# Mutating a minibinder against a DUF4440 domain-containing protein

The target was a DUF4440 domain-containing protein from *Acrobeloides nanus*.

Target sequence: MVLSQAQIDEIASNFHEKFVKFLALRDPLKVAACYEPNAVLIQSGQETKVWFGREQITQMLKLFLANYNPNAGDKLTQSLATPNGEYVILQGICEEGGNWKPYEVVLRKQSDGSYLITRDEFKV

Starting binder: QNLSNLSDEEYLNYLRQFLAIFIDMLRQYKGGDSKKFDKYVLKKIKEFEKHGVEITDEEQKYVDKVEKALKQ

Predicted complex (target, then binder):
């Protein structure tokens, strides 16, 4: 039971499209629900910050979404997965102030077959 | 509490949780056209080690197995 690259890309695309849709709605609760309850969000680069758990991530999202520009660029550049699809990794770049910065999201398959974020890193 | 400033111990503990995820990826590995994925996962594990995360002897076995396979 080995996933093809096309299957991996489809899983990643579907998740990414949903996530961006919730960002565009500026709905911090819907965005936070895309994370596992014990997920970790990491800001890296010039300044390191960490939010752990859905509660801290929700509070960060409330601040982030207040000024979120849904027209900012975002491009999924690569998706990787374990052969059985238990973990799917999304890698991409997003635009901030005219600069493109990388991000990396690790999805984990849930018991119901859906995917949630277990680790999310974005560079600033 | 919008932002978290973890102690060094708390931060290291979360790095160990991330390491466990990447090790689990190696354990599920059955070969094939996956050298790009293997190299990526190994690079991440080495980055966590550079930040001071210690891996167990059992975890090192999976790392060594994959590294050997990549070198042929």
């Amino acid at each position: 039971m080995v996933l093809s690259q096309a299957q991996i890309d489809e899983i990643a695309s579907n998740f990414h499209e949903k996530f961006v849709k919730f960002l565009a709605l500026r709905d911090p609760l819907k965005v936070a629900a895309c994370y596992e309850p014990n997920a970790v969000l990491i800001q890296s680069g010039q300044e390191t910050k960490v939010w752990f758990g859905r509660e801290q991530i929700t509070q960060m999202l409330k601040l982030f979404l207040a000024n979120y520009n849904p027209n900012a660029g975002d491009k999924l550049t690569q998706s990787l997965a374990t052969p059985n699809g238990e973990y799917v990794i999304l890698q991409g770049i997003c635009e901030e102030g005219g600069n493109w910065k990388p991000y990396e999201v690790v999805l984990r398959k849930q018991s119901d077959g859906s995917y949630l974020i277990t680790r999310d890193e974005f560079k600033v | 509490q919008n932002l978290s400033n973890l102690s060094d111990e708390e931060y290291l503990n979360y790095l160990r949780q991330f390491l466990a995820i990447f090790i689990d990826m190696l354990r599920q590995y059955k070969g094939g056209d996956s050298k790009k994925f293997d190299k990526y996962v190994l690079k991440k594990i080495k980055e966590f080690e550079k930040h001071g995360v210690e891996i167990t002897d059992e975890e090192q076995k999976y790392v060594d197995k994959v590294e050997k396979a990549l070198k042929q």

All structures and effects on binding described here come from computation, not experiment.

## The two helices and the target's strands

Tyr14His, in the binder's first helix, was predicted to be neutral. Tyrosine had rested against target Val40 and Phe52, while the smaller histidine reached only Phe52, suggesting that the Val40 contact was dispensable. The starting design remained the incumbent, the best design so far.

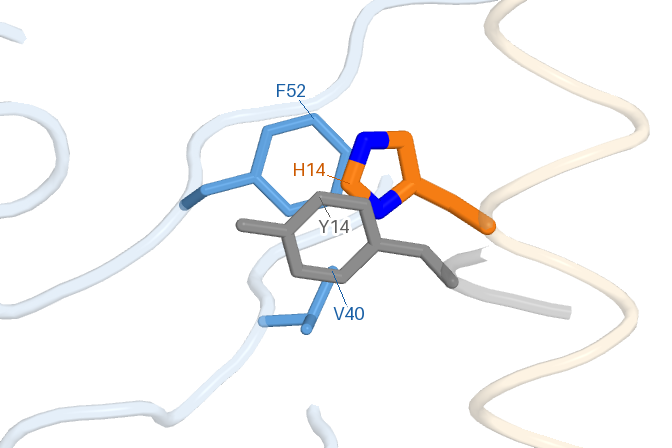
Tyr14His beside target Val40 and Phe52, with the old side chain gray, the new one orange and target residues blue. In every panel, a dashed line is a polar contact in that particular model; the text follows the consensus of the predictions, so the two can differ.

Phe37Leu, in the second helix, was predicted to be beneficial and became the incumbent. Phenylalanine had covered target Leu80, Ala81, Thr82 and Ile89. Leucine touched only Ala81 and Thr82 in this model, while binder Phe22 gained target Val106. A smaller hydrophobic side chain may have let the helices settle differently, but the contacts alone did not explain the gain.

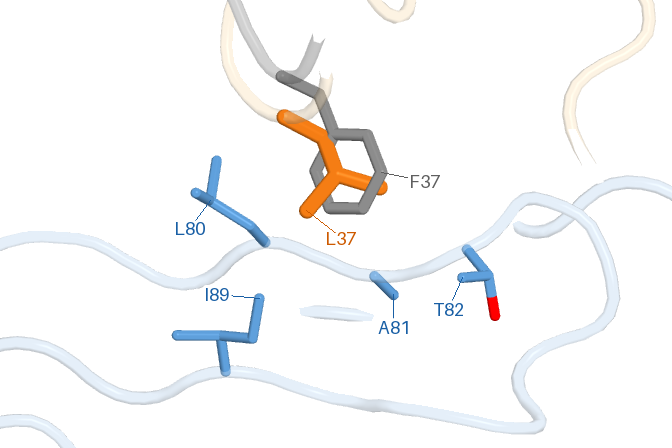
Phe37Leu with target Leu80, Ala81, Thr82 and Ile89.

## The target's Thr82–Tyr87 stretch and the binder's periphery

The prediction for Gln28Phe, late in the first helix, was neutral, so it was set aside. Glutamine had touched target Thr82 and hydrogen-bonded to Asn84 and Glu86. The ring lay against all of these and Pro83, apparently making an even trade of hydrogen bonds for packing.

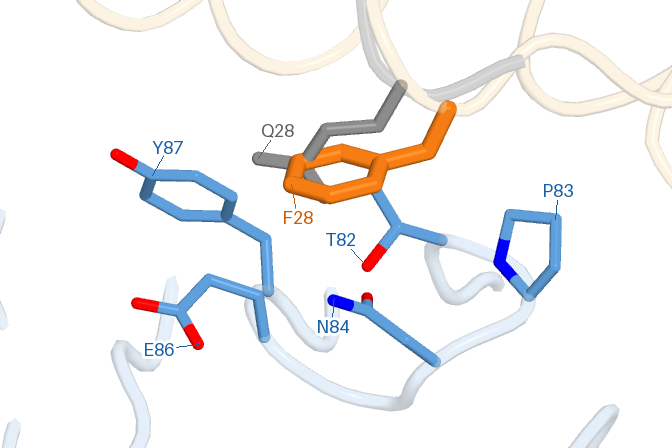
Gln28Phe with target Thr82, Pro83, Asn84, Glu86 and Tyr87.

Asn13Arg was also predicted to be neutral and was not kept. Neither side chain at this first-helix position made a lasting contact with the target, so the added length and charge had no evident partner.

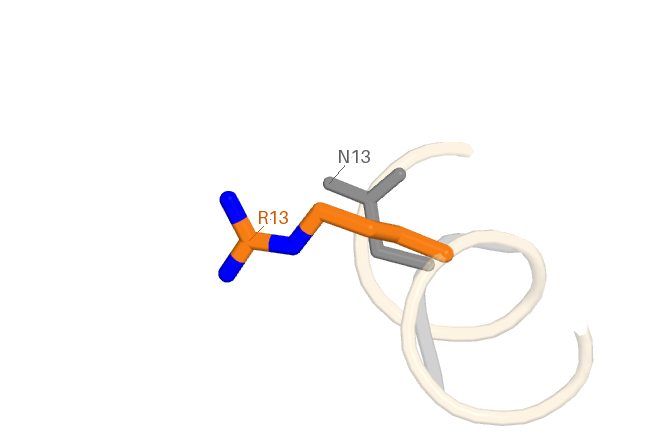
Asn13Arg, with no target residue near enough to draw.

Tyr29Phe, in the loop between the helices, left the incumbent in place with a neutral prediction. Neither ring engaged the target consistently, and the hydroxyl seemed to contribute little.

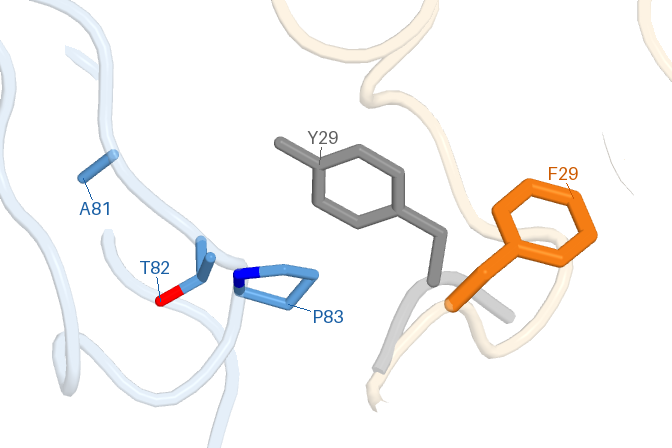
Tyr29Phe with target Ala81, Thr82 and Pro83.

Asp24Val, in the first helix, was predicted to be deleterious and was discarded. Aspartate had hydrogen-bonded to target Tyr87, though it sat near the like charge of Glu86. Valine only grazed them, and binder Phe22 lost target Val106 and Arg119. The hydrogen bond was probably worth more than relief from the repulsion, and valine's weak helix preference may have added to the cost.

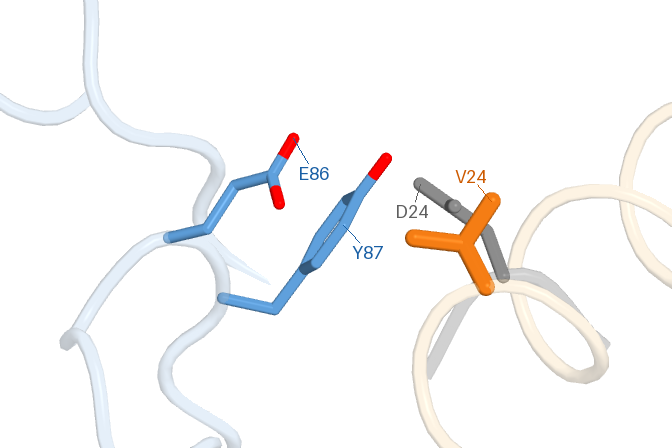
Asp24Val with target Glu86 and Tyr87.

## Around target Phe52, Arg119 and Ile89

The candidate Tyr14Leu/Phe18Asn/Phe48Tyr was predicted to be beneficial and took over as incumbent. Leu14 kept the tyrosine's contacts with target Val50 and Phe52 but released Val40. Where Phe18 had leaned on target Val40, Thr118 and Arg119, Asn18 hydrogen-bonded to Arg119, a natural pairing of an amide oxygen with a guanidinium group. In the second helix, Phe48 had brushed Arg119, and Tyr48 held no stable contact. The new hydrogen bond was a plausible contributor, but no mutation could be credited individually.

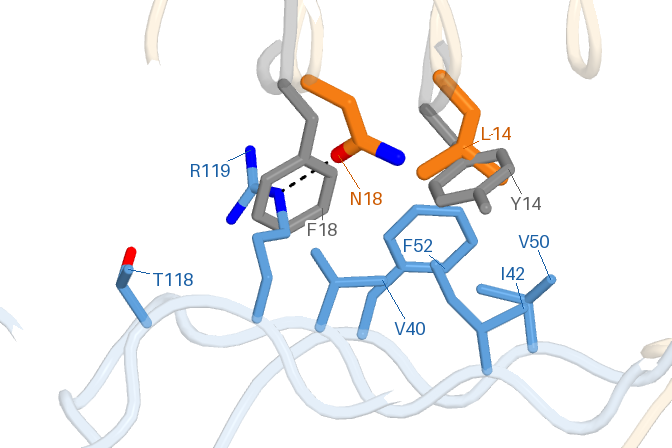
Tyr14Leu and Phe18Asn with target Val40, Ile42, Val50, Phe52, Thr118 and Arg119.

Leu6Val/Leu37Phe was predicted to be neutral and was not adopted. In the binder's N-terminal loop, Leu6 had skimmed target Val50 and Phe52, whereas valine settled on Val50. Leu37 by now reached target Leu80, Ala81, Thr82 and Ile89, and phenylalanine kept all but Leu80. Either leucine's advantage at 37 depended on its surroundings, or the two mutations offset each other.

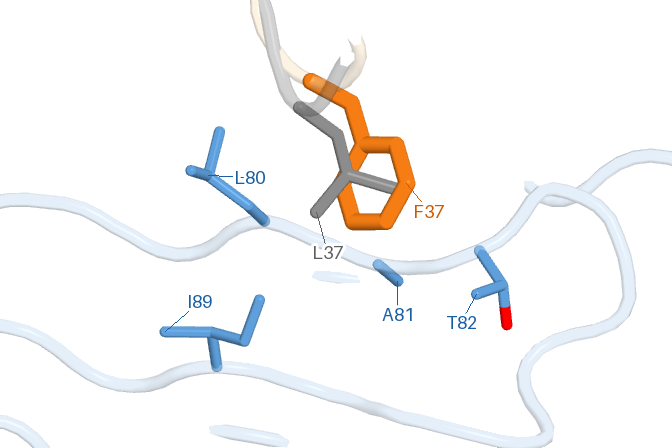
Leu37Phe with target Leu80, Ala81, Thr82 and Ile89.

A deleterious prediction ruled out Met25Ile, in the first helix. Methionine had stretched across target Thr82, Tyr87 and Ile89, and isoleucine lost Ile89. Although both are hydrophobic, the shorter, β-branched side chain probably could not reach as far into this patch.

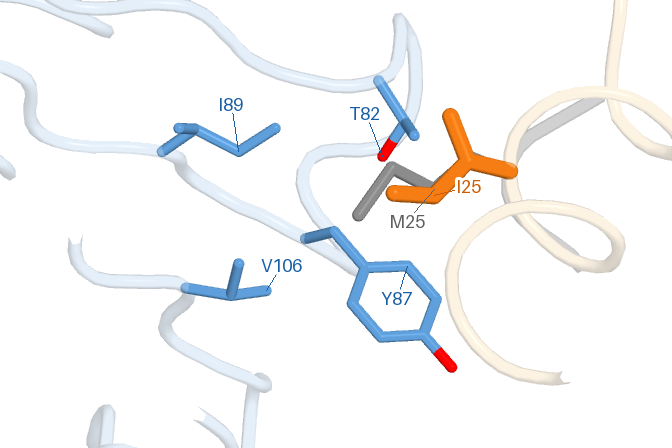
Met25Ile with target Thr82, Tyr87, Ile89 and Val106.

## Target Pro83, Tyr87 and their neighbors

Asp33Glu, in the loop between the helices, was predicted to be neutral and was dropped. The longer acid touched target Pro83 instead of Val2, exchanging one nonpolar neighbor for another without finding a partner for its charge.

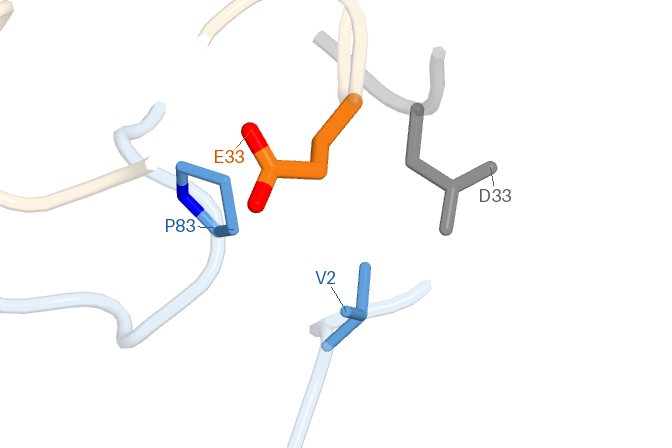
Asp33Glu with target Val2 and Pro83.

On the current incumbent, Gln28Phe was predicted to be beneficial, and it was carried forward. Glutamine's hydrogen bonds to target Thr82, Asn84 and Glu86 gave way to packing against Thr82, Glu86 and Tyr87. Binder Met25 also gained target Val106, although the salt bridge from binder Lys44 to target Glu104 disappeared. The ring had not engaged Tyr87 in the earlier candidate, and that aromatic contact may explain the different outcome.

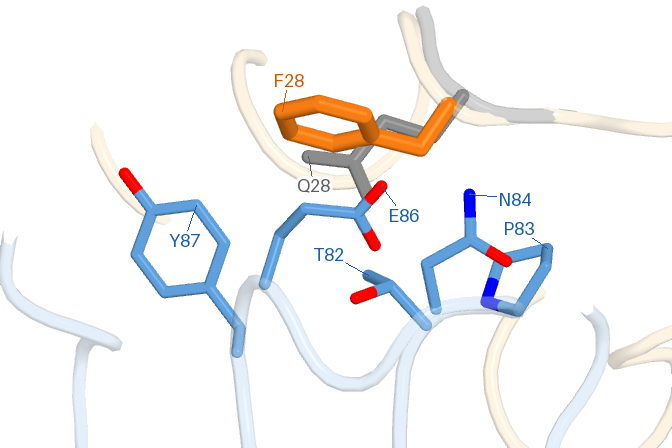
Gln28Phe with target Thr82, Pro83, Asn84, Glu86 and Tyr87.

Ser4Asp/Phe28Gln/Val53Ala was predicted to be neutral, so the incumbent stood. Gln28 hydrogen-bonded to target Glu86 but gave up Thr82 and Tyr87. Asp4 lost serine's faint touch on target Thr48, and binder loop position 53 stayed off the interface. New hydrogen bonds from binder Asn2 and Asn5 to target Thr48 may have compensated for the missing ring.

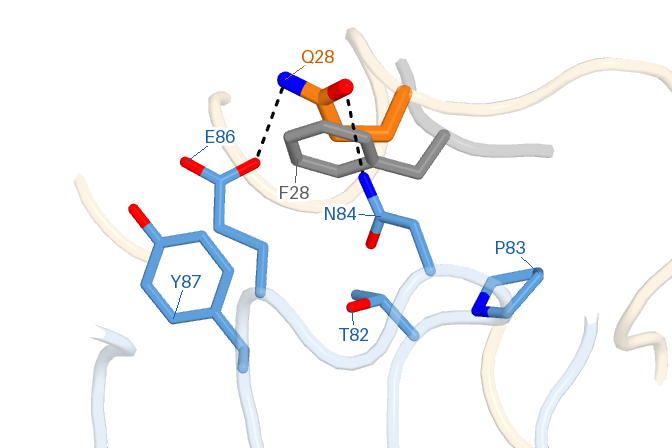
Phe28Gln with target Thr82, Pro83, Asn84, Glu86 and Tyr87.

With Phe28 in place, Met25Ile was predicted to be deleterious and was rejected. Of methionine's target partners, Thr82, Tyr87, Ile89 and Val106, isoleucine retained only Tyr87. Binder Lys30 and Ser34 also came off target Pro83, suggesting that the disturbance spread into the loop.

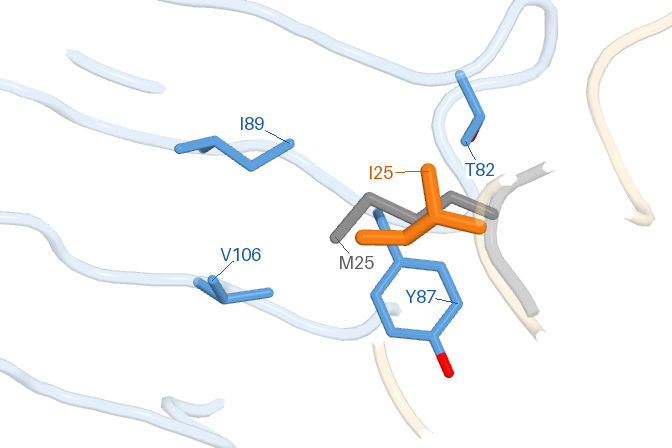
Met25Ile with target Thr82, Tyr87, Ile89 and Val106.

## The first helix and the N-terminal loop

Asn13Arg was predicted to be beneficial in this background, giving a new incumbent. Asparagine had no regular partner, but arginine now lay against target Phe52, where it could offer both aliphatic packing and a cation–π interaction. Binder Gln17 also touched target Val40 and hydrogen-bonded to the Asn38 backbone. The intervening mutations, perhaps neighboring Tyr14Leu, may have made Phe52 accessible.

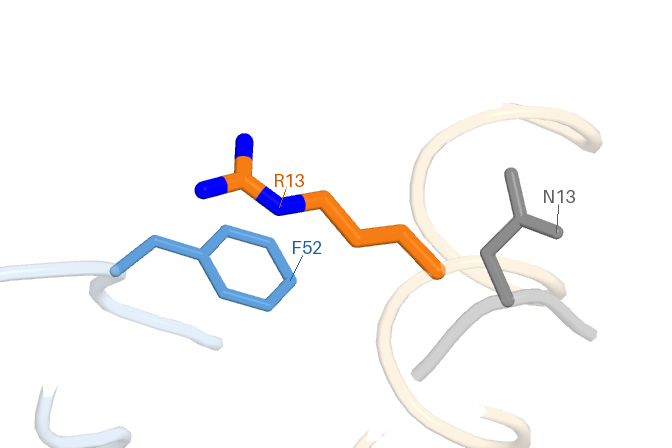
Asn13Arg with target Phe52.

Met25Ile, now alongside Arg13, was predicted to be deleterious and was left behind. Isoleucine again held target Tyr87 while losing Thr82, Ile89 and Val106. Recovery of the salt bridge between binder Lys44 and target Glu104 evidently did not make up for methionine's reach.

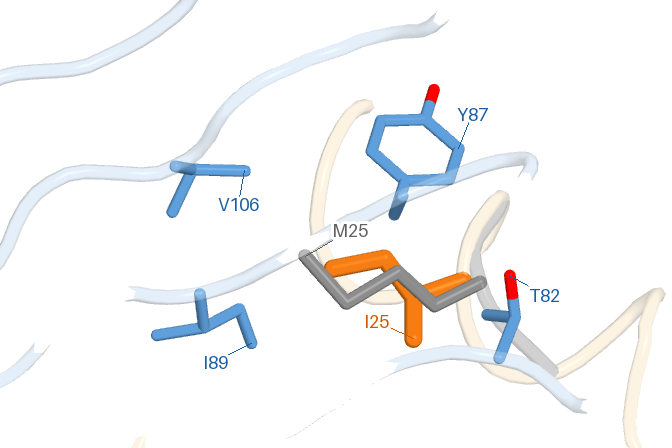
Met25Ile with target Thr82, Tyr87, Ile89 and Val106.

Alone, Ser4Asp drew a neutral prediction and was not retained. Neither side chain held on to the target. Binder Leu3 gained target Thr48 while binder Asn5 lost its hydrogen bond there, consistent with a loop that could rearrange at little cost.

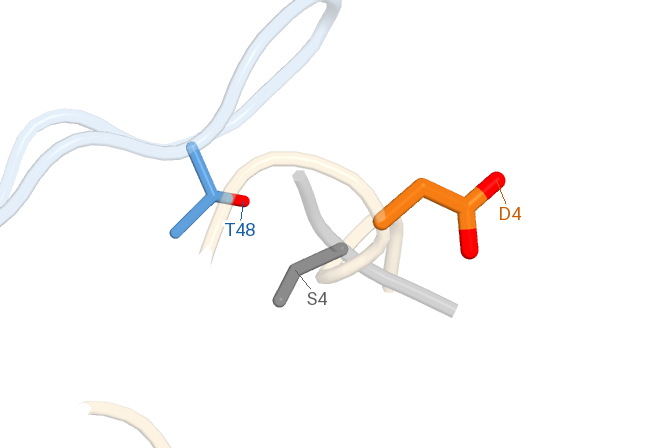
Ser4Asp with target Thr48.

Tyr11Lys/Ile23Val was predicted to be beneficial and replaced the incumbent. Neither first-helix position had a persistent target contact before or after. Elsewhere, binder Asn2 formed hydrogen bonds with the target's Gln46 backbone and with Thr48, and binder Leu3 rested on Thr48. Any benefit was presumably indirect and could not be assigned to either mutation.

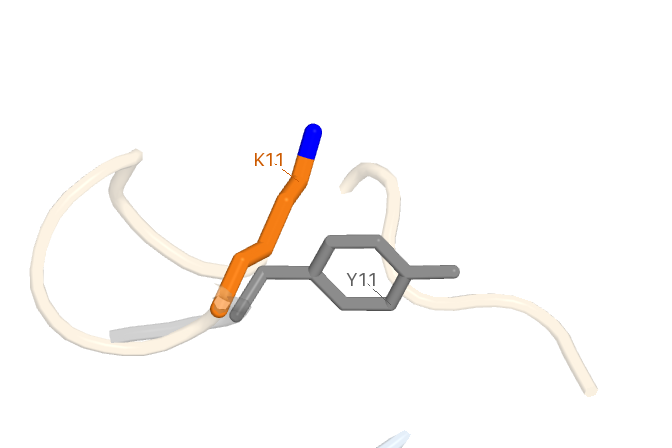
Tyr11Lys, with no target residue near enough to draw.

## The assembled interface

That candidate was the best overall. It carried Tyr11Lys/Asn13Arg/Tyr14Leu/Phe18Asn/Ile23Val/Gln28Phe/Phe37Leu/Phe48Tyr and was predicted to be far better than the starting design, with a confidently modelled interface.

Final binder: QNLSNLSDEEKLRLLRQNLAIFVDMLRFYKGGDSKKLDKYVLKKIKEYEKHGVEITDEEQKYVDKVEKALKQ

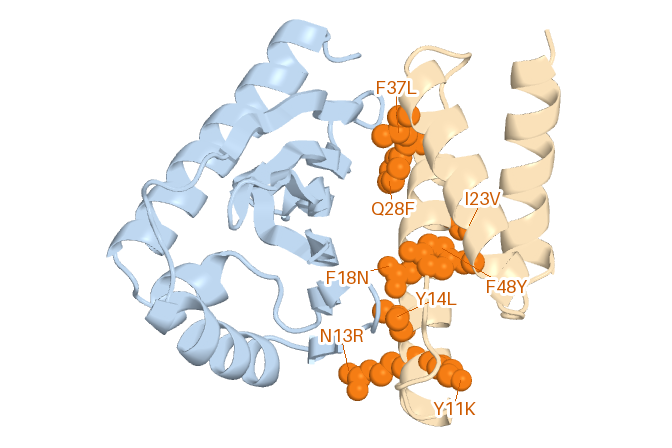
The final complex, with the target pale blue, the binder pale orange and side chains that differ from the start as orange spheres.

The predictions favor a hydrophobic center over target Leu80, Thr82, Tyr87, Ile89 and Val106. Binder position 25 needs a long, flexible side chain like methionine. Leucine suits position 37, although its edge over phenylalanine was not consistent. Tyr40, never mutated, adds packing and a hydrogen bond to target Glu104.

Around target Tyr87, the predictions favor a hydrogen-bonding Asp24 and, in the right background, an aromatic ring at 28. Target Phe52 accommodates Leu14 and rewards Arg13 when the arginine can reach it. Target Arg119 takes hydrogen bonds from Asn18 and Tyr48 in the final model, though these residues were only introduced together, along with Leu14.

The mutations to avoid are the short, β-branched replacements Met25Ile and Asp24Val, which gave up deep packing and a hydrogen bond, respectively. The substitutions tried at binder loop positions 4, 29 and 33 offered no predicted gain.